# A minibinder against a glutaredoxin family protein

A phenylalanine lies between the two cysteines of a short motif in the target, a glutaredoxin family protein. Around it, the site mixes hydrophobic side chains with lysines and arginines. The binder was a 94-residue miniprotein.

Target sequence: MHENLEFVNEEGEKNPCDIQVYALSTCGFCKRGLEFLRKNNLTFRYIYVDLQKPDSRMKIKRDLREKFEERLGFPFVVIDGGDKVLVGYVEEKWKEAFLDA

Starting binder: GKVKVSIKDLKKLLKLVKKEDPDSDLYYQLSTEIEVYKEIYGKGVAVMEKDELNVFVNIYKQFPKSKKIKNQGLKIVEKSGNKKLIKKFKKAEQ

Predicted structure:
């Protein structure tokens, strides 16, 4: 999803699932979520939605609102192409999603 | 360090932002933060790092014509005691 956008790829030692993060550059939960992924050596990609051109930013938000049942919020994490979604940073939910085999 | 921000103050700001633009990045960010702290953690305060308070400067830049948003954002920043952010907020007003 949004493969034509400039996602930042971060490679870690673990790649248990596909992790795609939609973030805001000034969002504390987004910072904590990205640091959780880094600290735990997970491979992921992310984009700062608020730093995109206006048309792209509006399209991203519309696409996320329309594709997923979850209410739009940040960070918005799409797992395995949409099989699972996390909205907001809640450490225990992220541990369950990424660290519990 | 960390700074505590009242959930009541954030909810007031959220209502003002929703009225101006319910599809704004900031609306979605604040709505999520408030929900997590209040509903999941059961807290009356959000715990923010000092650099996370920059969101309130960005709020004003995004809604420069709303005196209500400006005043509520400034109140939150002033309660933090962060002089750099207060200056940055006032500079963004220009």

All structures were computed, and every verdict on binding came from a prediction about the interface, not from an experiment. Each trial made substitutions in the best binder so far, called the reference, and was compared with it.

At the start, the binder's second helix lay against target F29, F74 and V90. Binder D23 and D25 faced target R57, K61 and R65, while D51 and E52, on the third helix, paired with target K31 and R32.

## The second helix and its neighbours

Trial 1 changed S to F at position 31 and Y to W at position 41, both in the second helix. The serine had hydrogen-bonded to target R71, and the tyrosine had only grazed target Y89, V90 and E91. Predicted affinity fell sharply. Binder F31 rested against the arginine, and W41 found no stable partner. Losing the hydrogen bond may have mattered, as may the added bulk.

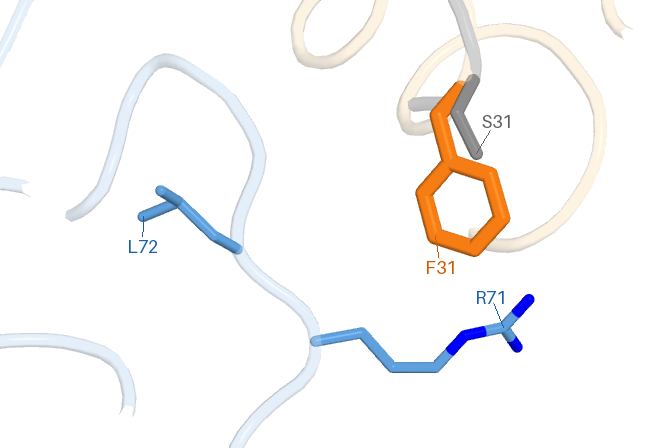
S to F at position 31 near target R71 and L72, with the old side chain gray, the new one orange and target residues blue. In every panel, a dashed line is a polar contact in that particular model; a bond that most other predictions lack is treated as absent in the text.

Trial 2 made Y to W at position 28 and E to Q at position 52. The tyrosine had lain against target K61, L72 and F74 and hydrogen-bonded to R65, while the glutamate had touched target G28 and formed a salt bridge with R32. The pair was expected to reduce affinity. The tryptophan kept only L72 and F74, and the glutamine met target F29 without a salt bridge. Either lost polar interaction could have been responsible.

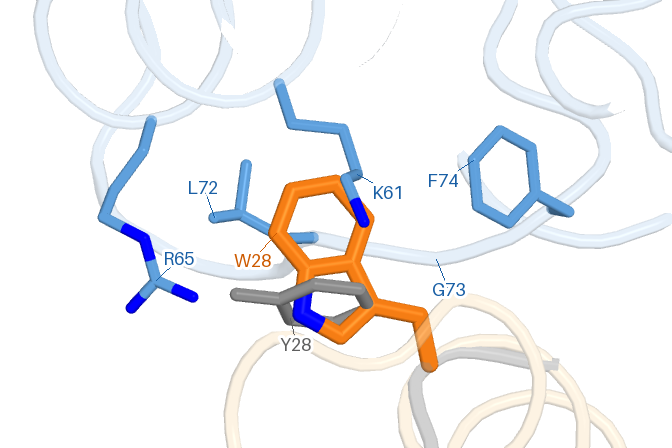
Y to W at position 28, with target K61, R65, L72, G73 and F74.

In trial 3, Q to A at position 29 replaced a side chain touching target C27, and D to K at position 51 replaced the partner of target K31. This binder was much less likely to bind, by the model. The alanine scarcely reached the target, and the lysine only brushed target E35. A poorer fit and a positive charge on a basic surface were both plausible causes.

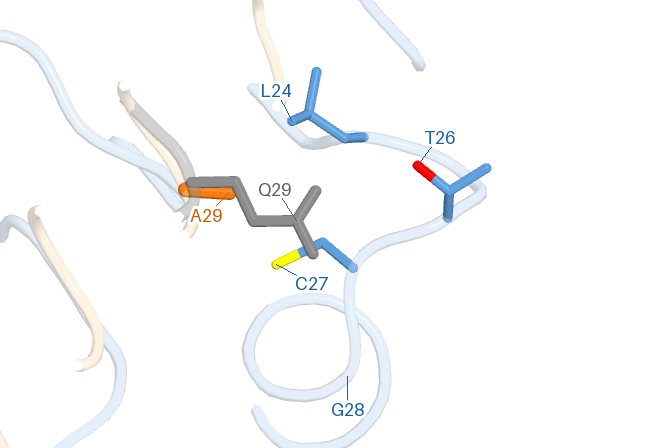
Q to A at position 29, with target L24, T26, C27 and G28.

Trial 4 combined E to D at position 33, which leaned on target F29, with K to N at position 75, a fourth-helix residue with no persistent target contact. Predicted affinity rose, and this became the reference. The aspartate still met F29, and the asparagine stayed clear. Binder T32 gained target V87, and E39 gained target V90 and a salt bridge to K93, while contacts from binder Y37, I40 and V47 lapsed. The shorter acid may have let the helix settle differently, but trial 2 had shown the same shift, so that alone did not explain the gain.

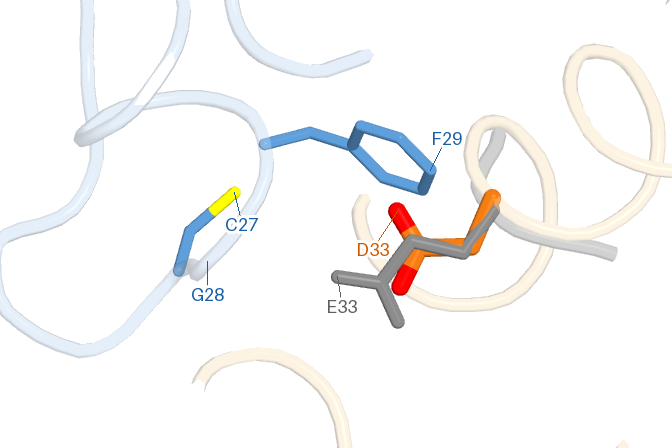
E to D at position 33, with target C27, G28 and F29.

Trial 5 made E to D at position 49, a loop residue resting on target R32, and K to E at position 50, which had no regular partner. The substitutions were predicted to be tolerated, and the reference stood. Binder D49 hardly reached R32, E50 remained free, and D51 moved from target G28 to a salt bridge with K31. This edge appeared adaptable.

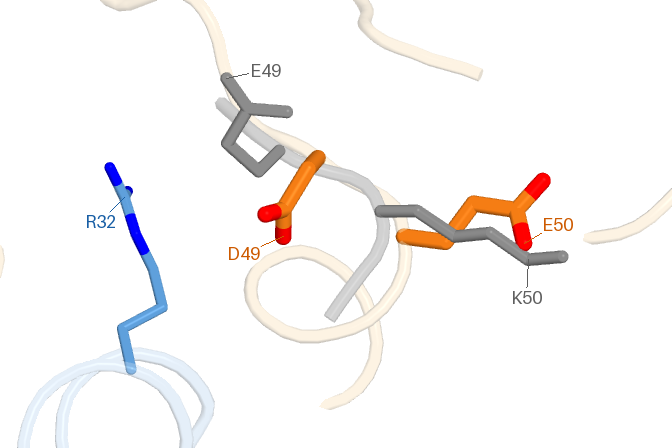
E to D at position 49 and K to E at position 50, with target R32.

Trial 6 paired Y to M at position 28, the ring among target K61, R65, L72 and F74, with Q to S at position 29, against target C27. A large loss of affinity was predicted. Methionine held L72 and F74 but neither basic residue, and serine barely reached C27. Binder D23 also lost its salt bridge to target R65, and T32 its hydrogen bond to the target F74 backbone. The slimmer side chains probably supported this stretch less well.

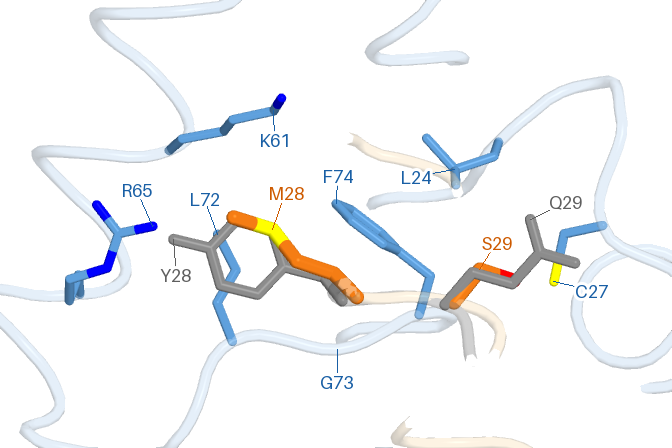
Y to M at position 28 and Q to S at position 29, with target L24, C27, K61, R65, L72 and F74.

## Polar contacts across the site

Trial 7 made T to L at position 32 and E to M at position 52. The threonine had touched target V87 and hydrogen-bonded to the F74 backbone; the glutamate had met target F29 and paired with R32. The result was predicted to be severely damaging. Leucine spread over target G73, F74, V87 and G88, and methionine over G28, F29 and R32. Broader packing apparently could not repay the lost hydrogen bond and salt bridge.

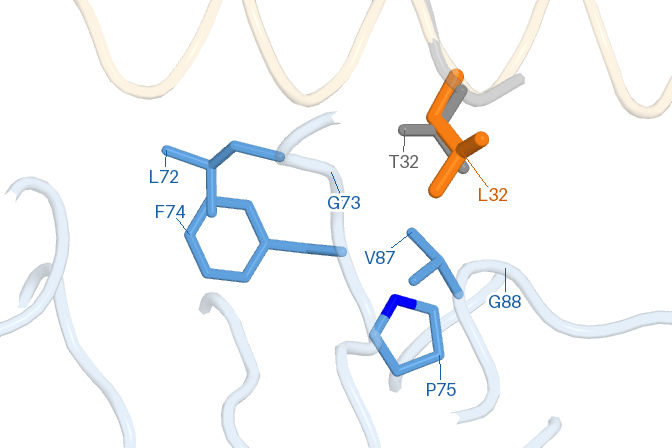
T to L at position 32, with target L72, G73, F74, P75, V87 and G88.

Trial 8 introduced D to F at position 25, where the acid touched target L24 and bridged R57 and K61, and E to K at position 52, opposite target R32. Binding became far less likely, by the model. The phenylalanine packed widely, adding target V49 and F74, but the lysine only skimmed target G28. Both basic patches had lost an acidic partner, a likely cost.

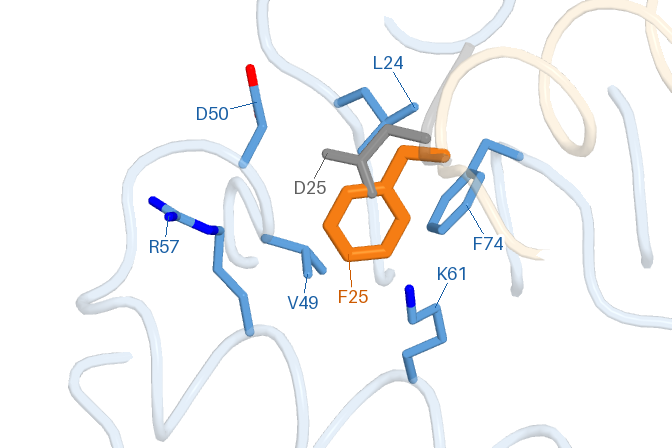
D to F at position 25, with target L24, V49, D50, R57, K61 and F74.

Trial 9 changed S to Y at position 24, a loop residue just reaching target K61, and E to L at position 52, the partner of target R32. Predicted affinity dropped steeply. Neither new side chain held the target, binder K50 came near target R32, and binder D23 and D25 lost their bridges to target R65 and R57. The pose seemed to have shifted at the expense of charge pairing.

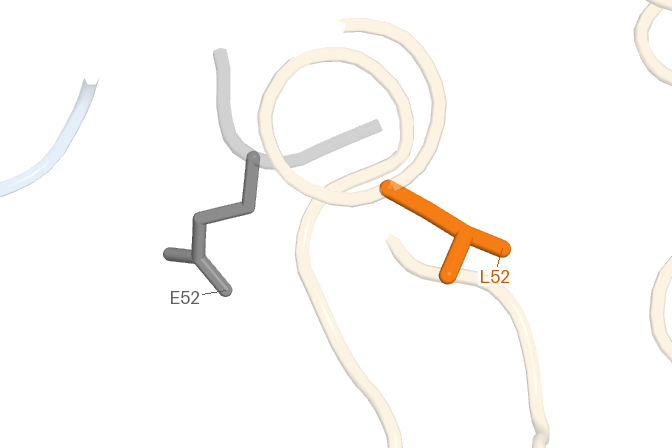
E to L at position 52, with the old binder laid onto the new pose and no target residue near enough to draw.

Trial 10 made E to D at position 39, which touched target V90 and paired with K93, and E to Y at position 49, beside target R32. These were expected to reduce affinity. The aspartate lost both partners, and the tyrosine barely met R32. Position 39 may have needed glutamate's extra reach, though the tyrosine could have contributed.

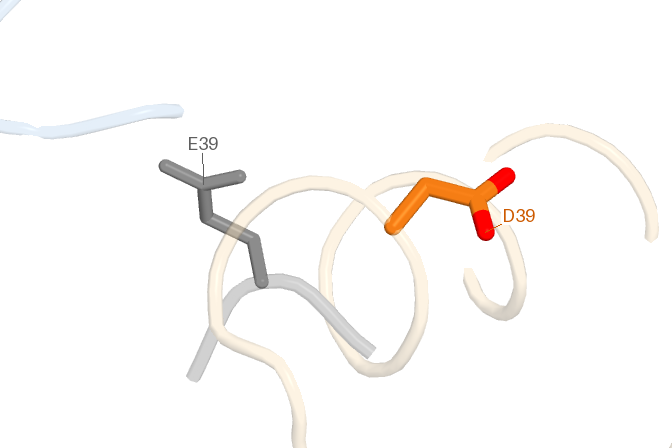
E to D at position 39, with the old binder laid onto the new pose and no target residue within drawing range.

Trial 11 took D to H at position 23 and E to Q at position 49. The aspartate had bridged target K61 and R65 and made a backbone hydrogen bond to K61; the glutamate had rested on target R32. Predicted affinity was essentially unchanged, so the reference remained. Histidine kept the backbone bond and leaned on R65, and glutamine still touched R32. Neither charge seemed essential.

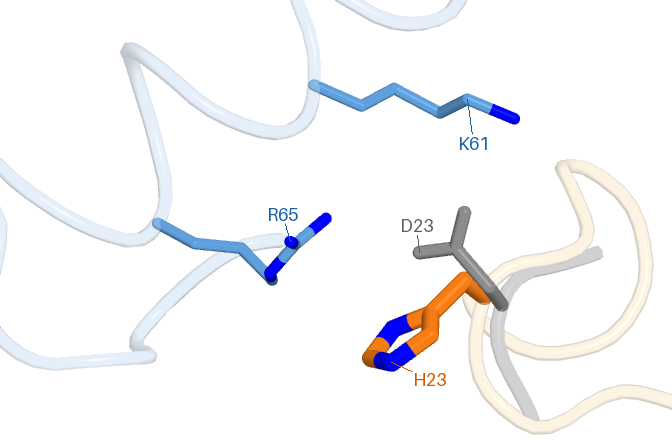
D to H at position 23, with target K61 and R65.

## Around target F29 and the basic patches

Trial 12 made Y to W at position 27, hydrogen-bonded to target R71, and D to W at position 33, against target F29. The model judged this binder far less likely to bind. Binder W27 lost touch with the target. W33 still met F29, but binder T32 came off target V87, suggesting that the bulk unsettled the helix.

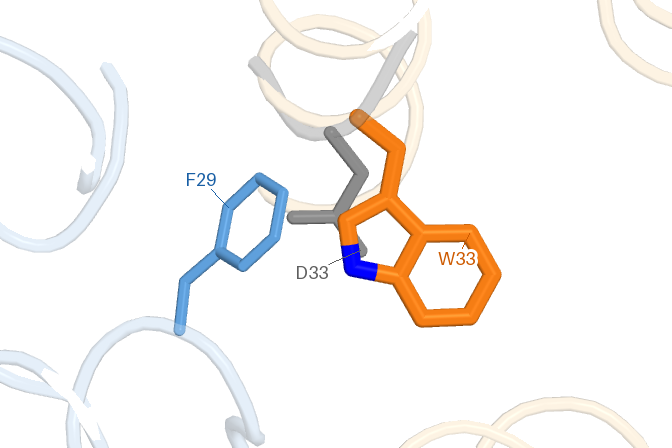
D to W at position 33, with target F29.

Trial 13 combined D to L at position 51, touching target G28, with E to R at position 52, paired with target R32. It was predicted to be highly damaging. The leucine made no lasting contact. The arginine packed against target G28 and F29 but brought its charge close to R32, probably turning attraction into repulsion.

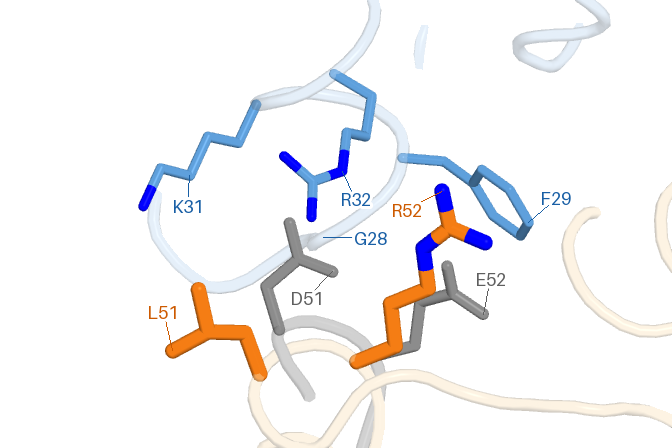
D to L at position 51 and E to R at position 52, with target G28, F29, K31 and R32.

Trial 14 made D to S at position 25, the acid between target L24, R57 and K61, and E to D at position 49, on target R32. The pair was predicted to be tolerated and was not carried forward. Serine kept only L24, while binder D49 and D51 formed salt bridges with target R32 and K31. Either these compensated, or the charge at position 25 was dispensable.

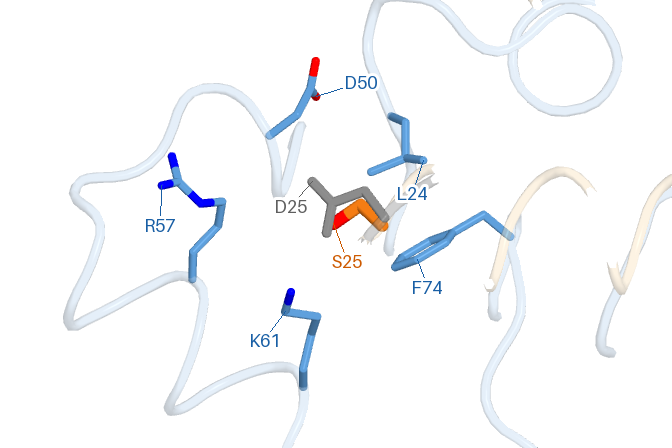
D to S at position 25, with target L24, D50, R57, K61 and F74.

Trial 15 joined L to I at position 16, a first-helix residue without steady target contact, to E to D at position 49, beside target R32. The combination was expected to enhance affinity and became the reference. Isoleucine stayed off the target, D49 grazed R32, and binder D51 paired with target K31. That pairing had also appeared in trials 5 and 14, so the contacts left the gain unexplained. An effect of isoleucine on the binder's own packing was possible but unproven.

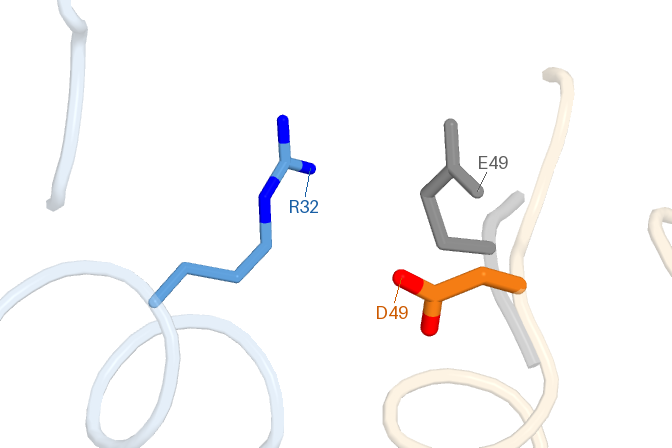
E to D at position 49, with target R32.

Trial 16 made Y to F at position 28, whose hydroxyl bonded to target R65, and D to G at position 33, against target F29. Predicted affinity fell a long way. The new ring kept target K61, L72 and F74 without the hydrogen bond, and glycine barely touched F29. Besides those losses, glycine may have loosened the helix.

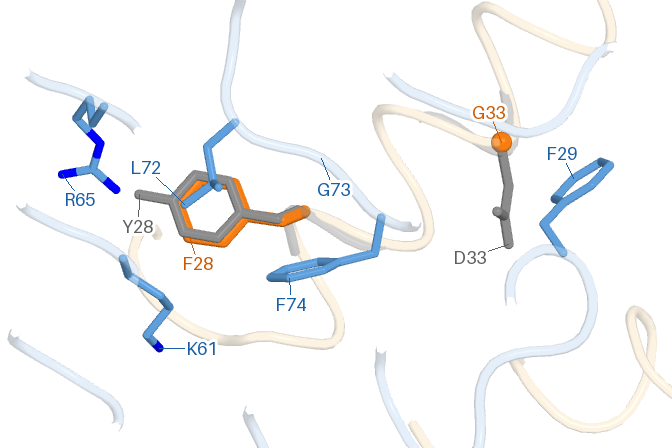
Y to F at position 28 and D to G at position 33, with target F29, K61, R65, L72 and F74.

Trial 17 changed D to M at position 33 and V to A at position 36. Both had touched target F29, and the valine also reached G88 and V90. The changes were expected to reduce affinity greatly. Both new residues still met F29, but alanine lost G88 and V90, and binder E39 slipped off target V90. An underfilled hydrophobic patch was one likely cause, and the longer methionine another.

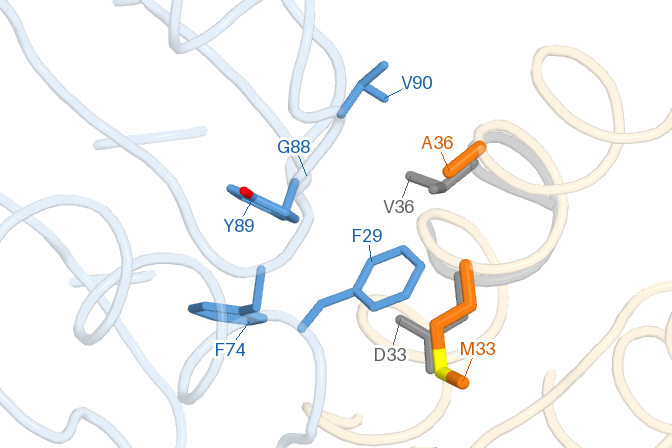
D to M at position 33 and V to A at position 36, with target F29, F74, G88, Y89 and V90.

Trial 18 made D to E at position 25, bridging target R57 and K61, and Y to H at position 28, among target K61, R65, L72 and F74. Predicted affinity held about level, leaving the reference in place. Glutamate kept both salt bridges and added packing on K61 and F74, while histidine retained only L72 and F74. The longer acid may have made up for the smaller ring.

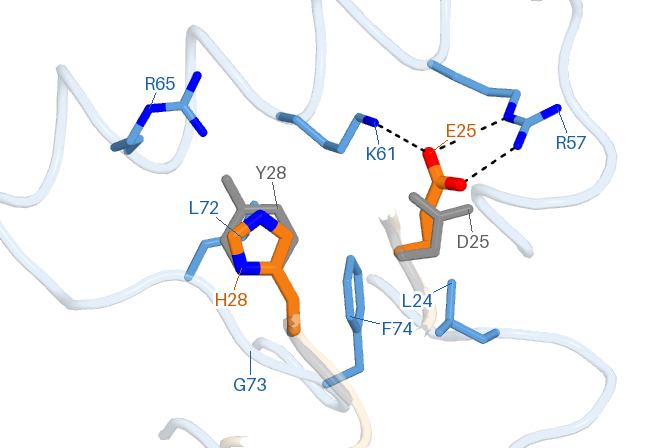
D to E at position 25 and Y to H at position 28, with target L24, R57, K61, R65, L72 and F74.

## What the target wants

The best design came from trial 15. It carried L to I at position 16, E to D at positions 33 and 49, and K to N at position 75. It had a confidently modelled interface and was far more likely to bind than the start, by the model.

Final binder: GKVKVSIKDLKKLLKIVKKEDPDSDLYYQLSTDIEVYKEIYGKGVAVMDKDELNVFVNIYKQFPKSKKIKNQGLNIVEKSGNKKLIKKFKKAEQ

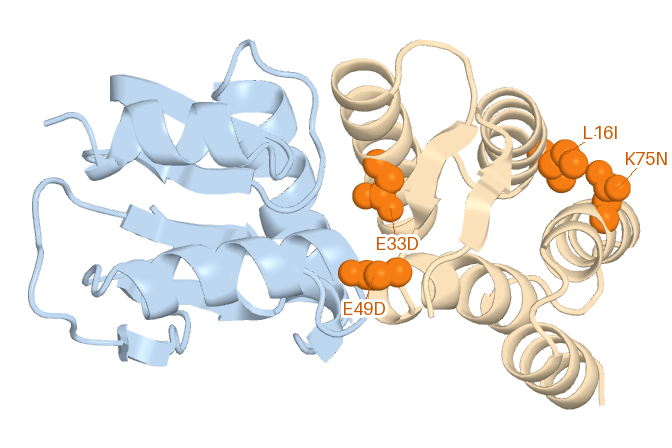
The final complex, with the target pale blue, the binder pale orange and side chains differing from the start as orange spheres.

Because substitutions came in pairs, preferences at single positions remained inferences. The predictions favored a closely fitted second helix: binder Y28 against target L72 and F74, Q29 on target C27, a small polar T32 by target V87, a short D33 on target F29, and V36 across target F29, G88 and V90. Histidine was tolerated at position 28 alongside glutamate at 25.

Around this core, the predictions favored acids facing the target's basic residues, particularly binder E52 at target R32, D51 at K31 and the long E39 at K93. Every trial that replaced binder E52 lowered predicted affinity, whereas positions 23, 25 and 49 could accept some uncharged polar residues. The changes to avoid, by the model, were positive charge at binder positions 51 and 52, bulky hydrophobic groups in place of polar contacts, and trimming the side chains at 29 and 36.